A phenylalanine on one of the target's helices is the residue to notice first: it offers a binder a broad aromatic face, with a glutamate just before it in the chain and greasy or ring-bearing neighbours close by. The target is a minor tail protein from Bclasvirinae, a group of bacteriophages, and the sequence below may be only one domain of it. No laboratory binding measurement enters this text; every structure and every effect is computed.

Target: MASYDYALGFDAWTGPVEKLPPQPMEPLPPGPDATTDEQDRHVRALADHTDAKRKYEAELRKLTADDANWTEQRTPLGQNKAEAQEKVDEFAALHETNPLVKNVGLYRTPVVKWELVSD

Starting binder, a 64-residue minibinder: MKSPVELLKELMKKIENNEISKKEAEKILKEIEKEAKKQGMSPSLFKMYARAMRPLMALYFRNQ

The predicted pose of the binder on its target:
């Protein structure tokens, strides 16, 4: 098998972030001395937040579906496949919930070999 | 001792959960970079792991 140069590959969002929907704010938890009424209001606020977050995520998914706003990234990781895969796995886990990163994977290309021109 | 990747993940969760201000996040990101250097992570490898952190901060802190 030929030697390969391995790389982390992913798509990075390079579009305008100001056109993405604002993230809904999570309600603050009630204090330890909260009354029953304050606790009830917090429960309702959590339900409203859950719905708002669902709508936000759907809108974000729709707005980020346009491939024109994504740029392919490649980062060299050397010639050891197992070590490169480990770094790719760490990157994927780190960015699992990052909406501005997608399509994380391990890439490879054959090692370049220079030949003397003799003809 | 936490790895630089674990520290970045913790910071990202605080940002996503609105538990931290922009100034605090920027300070912590710089502290993580210093810690990565102390632990022997190359600058290029740290930049790789942190690649989308500033765009993520711009997304979540757009009103700060």
């Amino acid at each position: 098998m030929a030697s390969y140069d391995y790389a982390l590959g992913f798509d990075a969002w390079t579009g305008p972030v100001e056109k993405l929907p604002p993230q809904p704010m999570e309600p603050l938890p009630p204090g330890p001395d909260a009354t029953t009424d304050e606790q009830d209001r917090h429960v309702r606020a959590l339900a409203d937040h859950t719905d708002a977050k669902r709508k936000y995520e759907a809108e974000l998914r729709k707005l980020t579906a346009d491939d024109a706003n994504w740029t392919e990234q490649r980062t060299p990781l050397g010639q050891n496949k197992a070590e490169a895969q480990e770094k790719v796995d760490e990157f994927a886990a780190l960015h699992e919930t990052n909406p501005l990163v997608k399509n994380v994977g391990l890439y490879r290309t054959p090692v370049v070999k220079w030949e003397l021109v003799s003809d | 001792m936490k790895s630089p990747v674990e520290l970045l993940k913790e910071l990202m969760k605080k940002i996503e959960n609105n538990e931290i201000s922009k100034k605090e996040a920027e300070k912590i990101l710089k502290e993580i970079e210093k810690e990565a250097k102390k632990q022997g992570m190359s600058p290029s490898l740290f930049k790789m792991y942190a690649r989308a952190m500033r765009p993520l901060m711009a997304l979540y802190f757009r009103n700060q």

That phenylalanine is the target's Phe91. In the starting model, the binder lays its first and third helices over the site. Its Tyr49, on helix 3, packs on the target's Glu90, Phe91 and Leu94, while Arg62, in the tail after helix 3, holds the loop around the target's Leu20. Each mutant below is compared with the reference, meaning the best design so far, and the starting binder is the first reference.

Problem: What's the Asn18→His, Leu56→Ile, Arg62→Lys mutant likely to do to binding?

Solution: Likely diminish it, and by a lot, so the reference stays. Arg62's side chain hydrogen-bonds to the backbone of the target's Val17, Glu18, Leu20 and Pro21; Lys62 keeps only the bonds to Glu18 and Leu20. Lysine has fewer hydrogen-bonding groups than arginine, which may be part of the cost. The other two look harmless: on helix 3, Ile56 still packs on Asn98 and adds Pro99, and His18, in the loop after helix 1, packs on Met25.

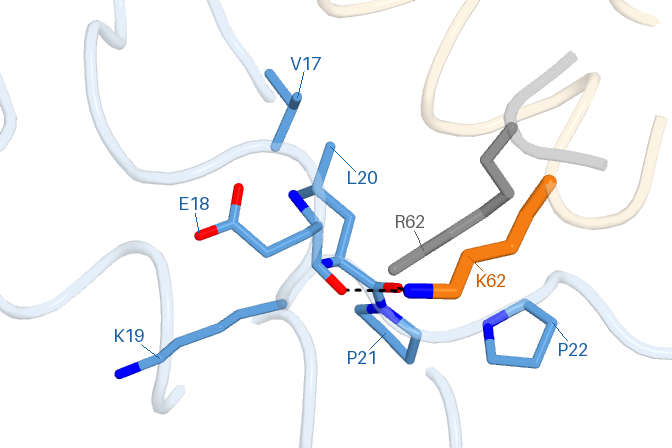
Close-up of Arg62→Lys, with the old side chain gray, the new one orange and the target's residues blue, including Glu18, Leu20 and Pro21. These views use one predicted model apiece and draw its polar contacts as dashes; the text goes by what most predictions agree on, which may be fewer bonds.

Problem: Is the Met48→Leu, Tyr49→Arg, Arg62→Val variant predicted to be the better binder here?

Solution: No, predicted far worse, and the reference is kept. On helix 3, Met48 packs on the target's Leu8, Thr75 and Phe91, beside Tyr49 with its packing and its hydrogen bond to Glu90. The model finds no reliable placement for the mutant, so no new contacts can be read. One likely problem is that valine at 62 has no polar group with which to hold the target's loop backbone.

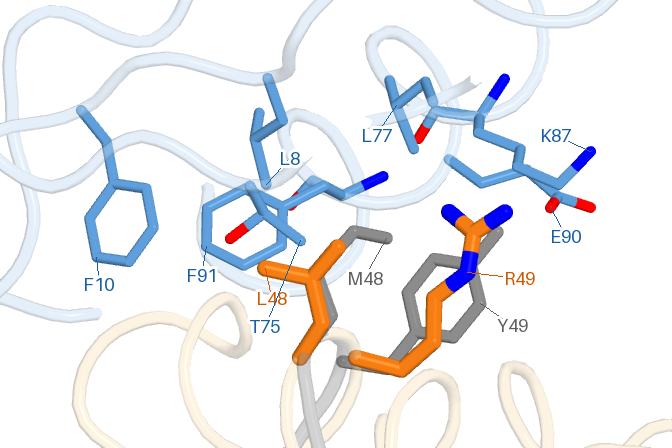
Close-up of Tyr49→Arg and Met48→Leu laid onto the earlier design's pose, near the target's Glu90, Phe91 and Thr75.

Problem: I would be grateful to learn whether the Lys9→Glu, Leu56→Ser, Ala58→Ile variant is expected to keep, gain or lose binding to the target.

Solution: Likely to lose much of its binding; the reference stands. Lys9, on helix 1, has only light contact with the target's Ala93 and Leu94, and Ala58, on helix 3, only grazes Val17. Leu56 does more, packing on Asn98. Serine is smaller and more polar than leucine, so lost packing there is a plausible factor. The mutant's position on the target is too uncertain to say more.

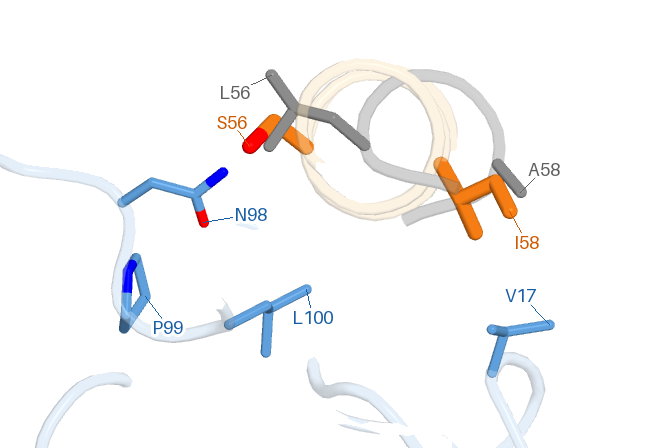
Close-up of Leu56→Ser and Ala58→Ile near the target's Val17, Asn98 and Leu100.

Problem: Tell me if Asn17→Gly, Leu45→Met, Arg51→Gln compromises binding.

Solution: No, predicted binding is intact, about level with the reference, which is not replaced. On helix 3, Met45 still packs on the target's Lys87 and Gln51 still packs on Phe10, as the arginine does. This suggests that a positive charge is not essential at 51. Asn17, near the end of helix 1, gives up only a faint contact with Glu26. Elsewhere the changes are mixed: Tyr60 gains a hydrogen bond to Gln23, while Tyr49 loses its packing on Leu94.

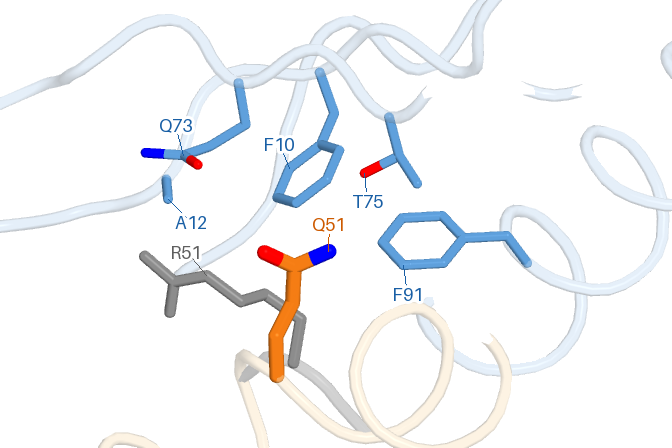
Close-up of Arg51→Gln near the target's Phe10, Gln73 and Phe91.

Problem: Is binding impaired by Asn17→Ser, Tyr60→Ala, Arg62→Lys?

Solution: Yes, impaired, according to the prediction, and the reference remains. Tyr60, near the end of helix 3, packs on the target's Gln23; Ala60 is left with a slight touch, as expected of so small a side chain. Lys62 hydrogen-bonds to the backbone of Val17 and Leu20 but no longer to that of Glu18 or Pro21. Ser17 makes only faint contacts. The losses at 60 and 62 arrive together, so their shares are unknown.

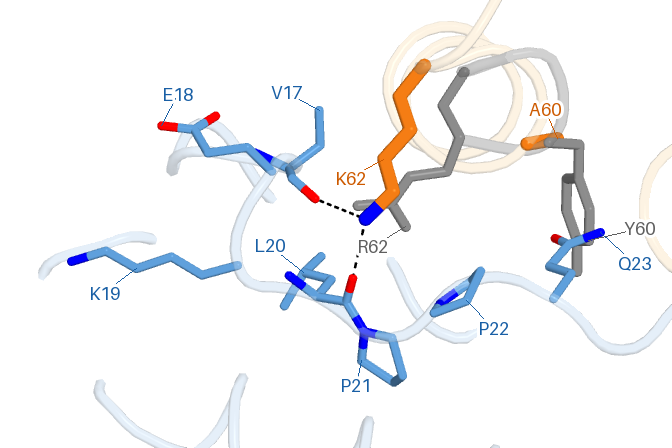
Close-up of Arg62→Lys and Tyr60→Ala near the target's Glu18, Leu20 and Gln23.

Problem: What's the Pro55→Asp, Leu59→Phe, Arg62→Glu mutant likely to do to binding?

Solution: Likely diminish it greatly, leaving the reference in place. On helix 3, Pro55 lightly meets the target's Val17 and Leu100, and Leu59 packs on Leu20. The model cannot settle where this mutant sits, so the fate of those contacts is unknown. Glutamate at 62 reverses arginine's charge and cannot donate hydrogen bonds to backbone carbonyls as arginine can, which may contribute.

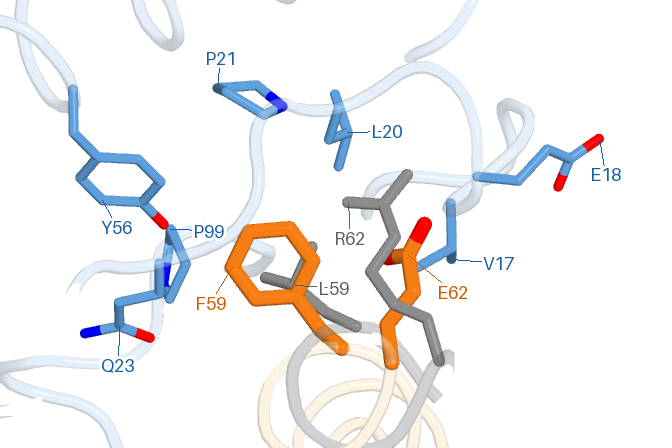
Close-up of Leu59→Phe and Arg62→Glu near the target's Glu18, Leu20 and Pro99.

Problem: Is the Leu45→Ile, Arg51→Ile, Tyr60→Met variant predicted to be the better binder here?

Solution: No, predicted worse, so the reference holds. Ile51 packs on the target's Phe10 and adds Phe91, and Met60 keeps its place on Gln23. Ile45, however, no longer packs on Lys87 and only grazes Leu77, and Arg62 loses its bond to Pro21's backbone. These small losses may matter, but the contacts do not settle which replacement is responsible.

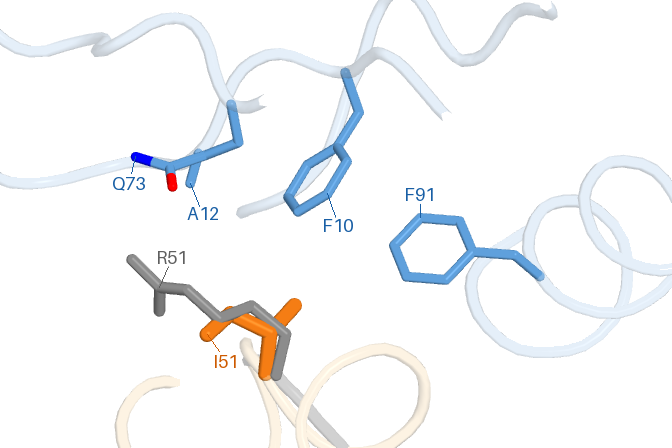
Close-up of Arg51→Ile near the target's Phe10, Gln73 and Phe91.

Problem: I would be grateful to learn whether the Glu16→Ile, Met48→Asp, Tyr60→Arg variant is expected to keep, gain or lose binding to the target.

Solution: Likely to lose binding heavily; the reference is unchanged. In the reference, Glu16, on helix 1, hydrogen-bonds to the target's Thr97 through its side chain and to Gln23 through its backbone. Met48 sits against Leu8, Thr75 and Phe91, where a charged aspartate is a poor match for greasy neighbours. That is only a likely factor, since the mutant has no dependable modelled pose.

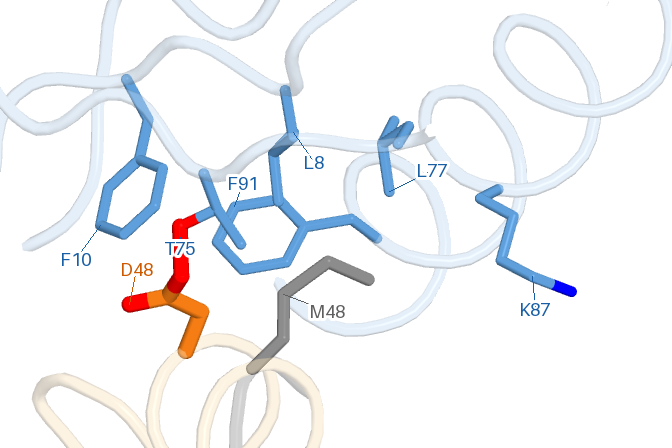
Close-up of Met48→Asp near the target's Leu8, Thr75 and Phe91.

Problem: Tell me if Glu16→Leu, Tyr49→Glu, Pro55→Asn compromises binding.

Solution: Yes, binding is predicted to be badly compromised, and the reference stays. Glu49 keeps its packing on the target's Phe91 and bonds to His95, but loses its contacts with Glu90 and Leu94. Two glutamates facing each other should repel, a probable reason for the loss at Glu90. Leu16 packs on Thr97 without the former hydrogen bonds. Asn55 gains a bond to Trp13's backbone, which does not rescue the mutant.

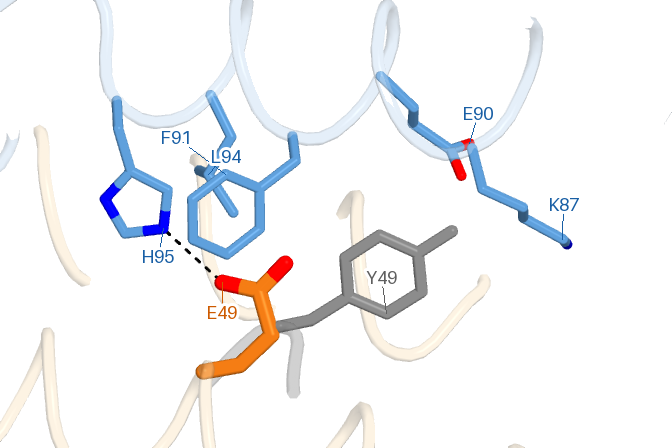
Close-up of Tyr49→Glu near the target's Glu90, Phe91 and His95.

Problem: Is binding impaired by Met48→Gly, Pro55→Ala, Ala58→Arg?

Solution: Not at all; it's predicted to be enhanced, and all three replacements carry forward into a new reference. Gly48 gives up packing, only brushing the target's Phe10, Thr75 and Phe91, and Glu16 loses its hydrogen bonds. Against that, Arg58 packs on Val17 and hydrogen-bonds to the backbone of Trp13 and Gly15. Arginine is long and rich in hydrogen-bonding groups, so it probably helps, though no variant isolates it. Ala55 still makes only light contact, and Arg51 now packs on Gln73.

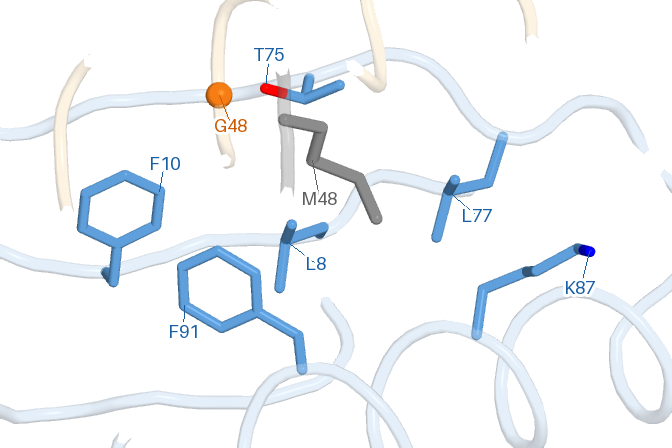
Close-up of Met48→Gly near the target's Phe10, Thr75 and Phe91.

Problem: What's the Leu7→Met, Arg51→Ile, Tyr60→Lys mutant likely to do to binding?

Solution: Likely nothing much; it is predicted to match the reference, which is retained. Position 7, on helix 1, has no lasting contact with the target before or after. Ile51 gives up Arg51's hydrogen bond to the target's Gln73 but packs on both Phe10 and Gln73, a fair exchange for a greasy side chain beside an aromatic ring. Lys60 keeps the hydrogen bond to Gln23 and loses the packing.

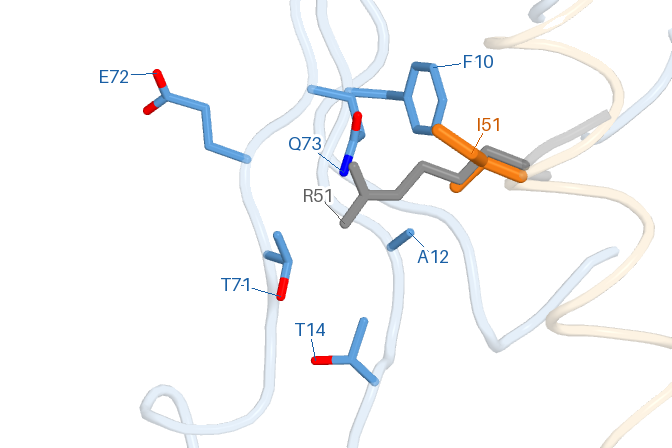
Close-up of Arg51→Ile, made on the updated reference, near the target's Phe10, Ala12 and Gln73.

Problem: Is the Glu19→Ser, Ala52→Val, Arg58→Met variant predicted to be the better binder here?

Solution: No, predicted far worse, and the reference survives. Glu19, in the loop after helix 1, has no firm contact to lose. Ala52, on helix 3, packs on the target's Phe10, Phe91 and His95, and its backbone hydrogen-bonds to Asn98. Met58 lacks the charge and the N–H groups by which Arg58 holds the backbone of Trp13 and Gly15, so that hold is probably lost. The model gives no trustworthy pose to confirm it.

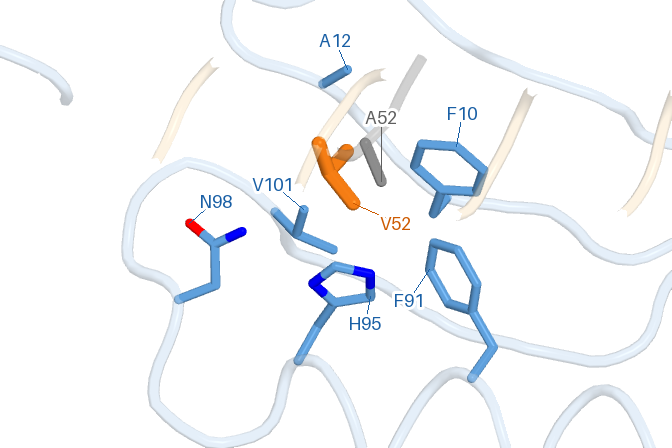
Close-up of Ala52→Val near the target's Phe10, Phe91, His95 and Asn98.

Problem: I would be grateful to learn whether the Met12→Tyr, Glu16→Ile, Arg51→Ile variant is expected to keep, gain or lose binding to the target.

Solution: Likely to gain binding, so all three replacements join the reference. On helix 1, Met12 packs on the target's Leu94 and His95. Tyr12 keeps both, adds Asn98, and hydrogen-bonds to Thr97 and to Asn98's backbone. A tyrosine can pack with its ring and bond through its hydroxyl, which suits this mixed patch. Ile51 packs on Phe10 and Gln73, while Ile16 has no stable contact. Tyr12 shows the clearest gain, but the three are not separated.

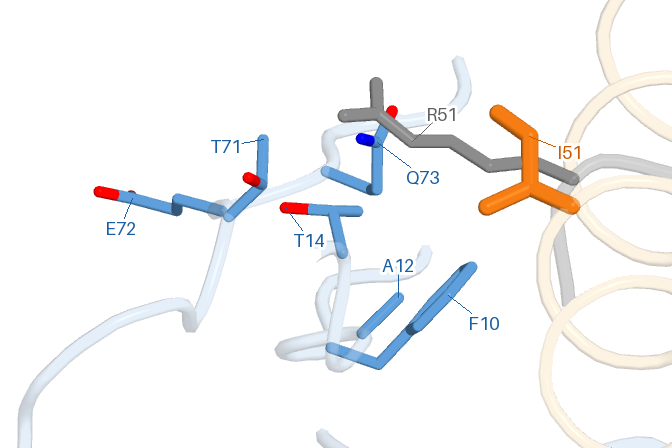
Close-up of Arg51→Ile, as combined with Met12→Tyr and Glu16→Ile, near the target's Phe10, Ala12 and Gln73.

Problem: Tell me if Tyr12→Glu, Tyr49→Phe, Tyr60→Lys compromises binding.

Solution: Yes, binding is predicted to be severely compromised; the reference is kept. Glu12 merely skims the target's Leu94 and Thr97, having neither ring nor hydroxyl. Phe49 still packs on Phe91 and Leu94 but, without a hydroxyl, cannot make Tyr49's hydrogen bond to Phe91's backbone. Lys60 trades packing on Gln23 for a hydrogen bond. How much each change costs is not resolved.

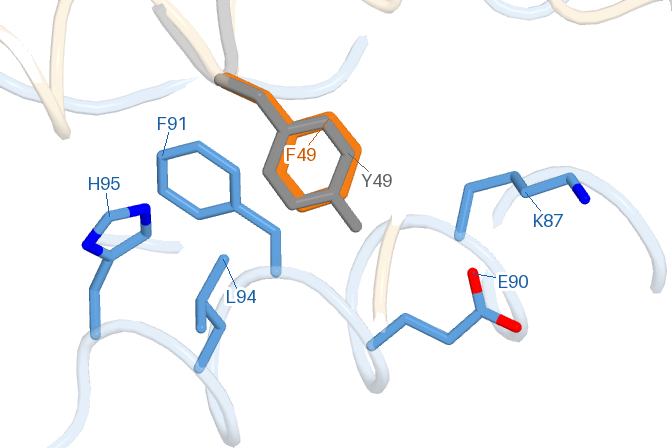
Close-up of Tyr49→Phe near the target's Glu90, Phe91 and Leu94.

Problem: Is binding impaired by Ser44→Arg, Tyr49→Lys, Ile51→Leu?

Solution: Yes, strongly impaired by prediction, and the reference does not change. Arg44, at the start of helix 3, packs on the target's Pro76, and Leu51 keeps Phe10 and Gln73 while adding Ala12. Lys49 is the visible loser: it still packs on Phe91 but drops Leu94 and the backbone hydrogen bond. Lysine has no aromatic ring to lay against this surface, a likely part of the decline.

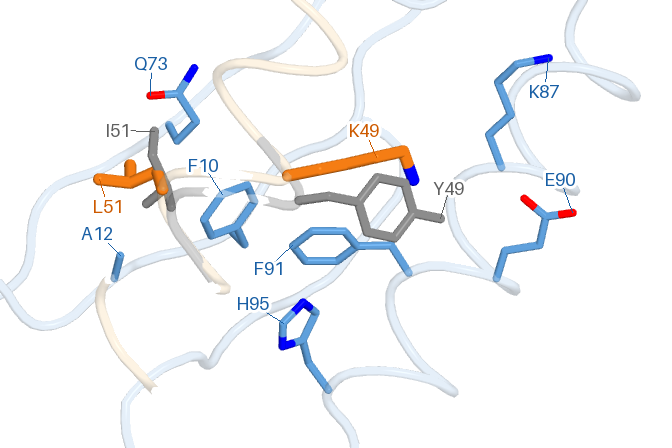
Close-up of Ile51→Leu and Tyr49→Lys near the target's Phe10, Gln73 and Phe91.

Problem: What's the Tyr12→Gln, Ser44→Leu, Ala55→Ile mutant likely to do to binding?

Solution: Likely diminish it, so the reference stays. Gln12 hydrogen-bonds to the backbone of the target's Leu94 but loses all of Tyr12's packing and its bonds at Thr97 and Asn98. Glutamine is polar but has no ring, which fits the loss. Leu44 packs on Pro76, and Ile55 packs on Ala12 and Leu100; these added contacts do not make up the difference.

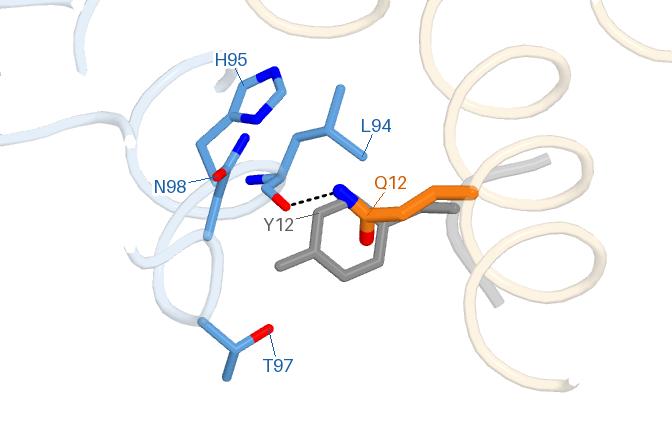
Close-up of Tyr12→Gln near the target's Leu94, His95, Thr97 and Asn98.

Problem: Is the Tyr12→Lys, Tyr49→Ile, Tyr60→Glu variant predicted to be the better binder here?

Solution: No, predicted far worse, and the reference is again unchanged. Lys12 keeps only a hydrogen bond to the backbone of the target's Leu94. Ile49 packs on Phe91 but loses Leu94 and the backbone bond, and Glu60 scarcely meets Gln23. Three tyrosines go at once, and with them their rings and hydroxyls, which probably explains much of the drop without ranking the three.

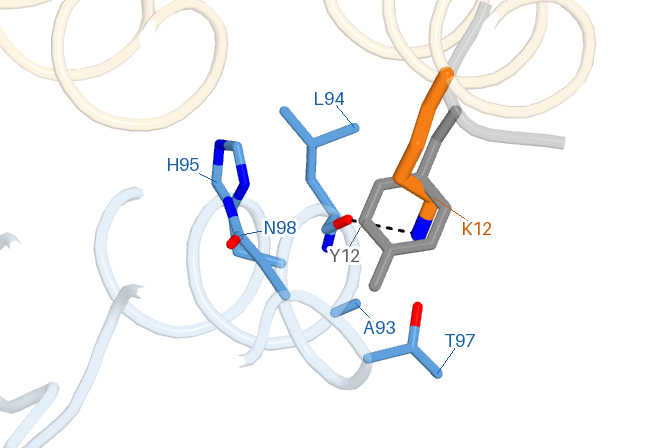
Close-up of Tyr12→Lys near the target's Leu94, His95, Thr97 and Asn98.

The best design overall is therefore the mutant that brought in Tyr12, Ile16 and Ile51, on top of Gly48, Ala55 and Arg58. It is predicted to bind far better than the starting binder.

Final binder: MKSPVELLKELYKKIINNEISKKEAEKILKEIEKEAKKQGMSPSLFKGYAIAMRALMRLYFRNQ

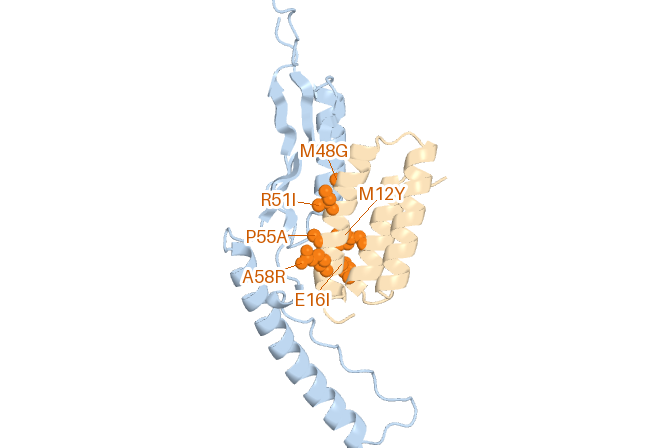
The whole final complex, with the target pale blue, the binder pale orange, and the side chains that differ from the start shown as orange spheres.

What does this target want from a binder? The predictions favor tyrosine at binder positions 12 and 49, where a ring can pack beside the target's Leu94 and a hydroxyl can reach a hydrogen bond. Every mutant that replaces either of these tyrosines is predicted worse, though always alongside other replacements. They also favor arginine at 62, holding the loop backbone around the target's Glu18 and Leu20; lysine, valine and glutamate there all appear only in weaker mutants. Arginine at 58 looks useful near the target's Gly15, with the same caution about shared credit.

Greasy side chains suit 56 and 59, next to the target's Asn98 and Leu20. Position 51, over the target's Phe10, is more forgiving: glutamine and isoleucine both appear in mutants that hold level, and isoleucine also in one that improves. Position 60 favors tyrosine on the target's Gln23, although lysine is tolerated once. Small residues serve at 48, 52 and 55, where the bulkier or charged alternatives tried come only in losing combinations. Above all, the predictions advise against acidic side chains at 12, 49 and 62, and against giving up several anchoring side chains at once.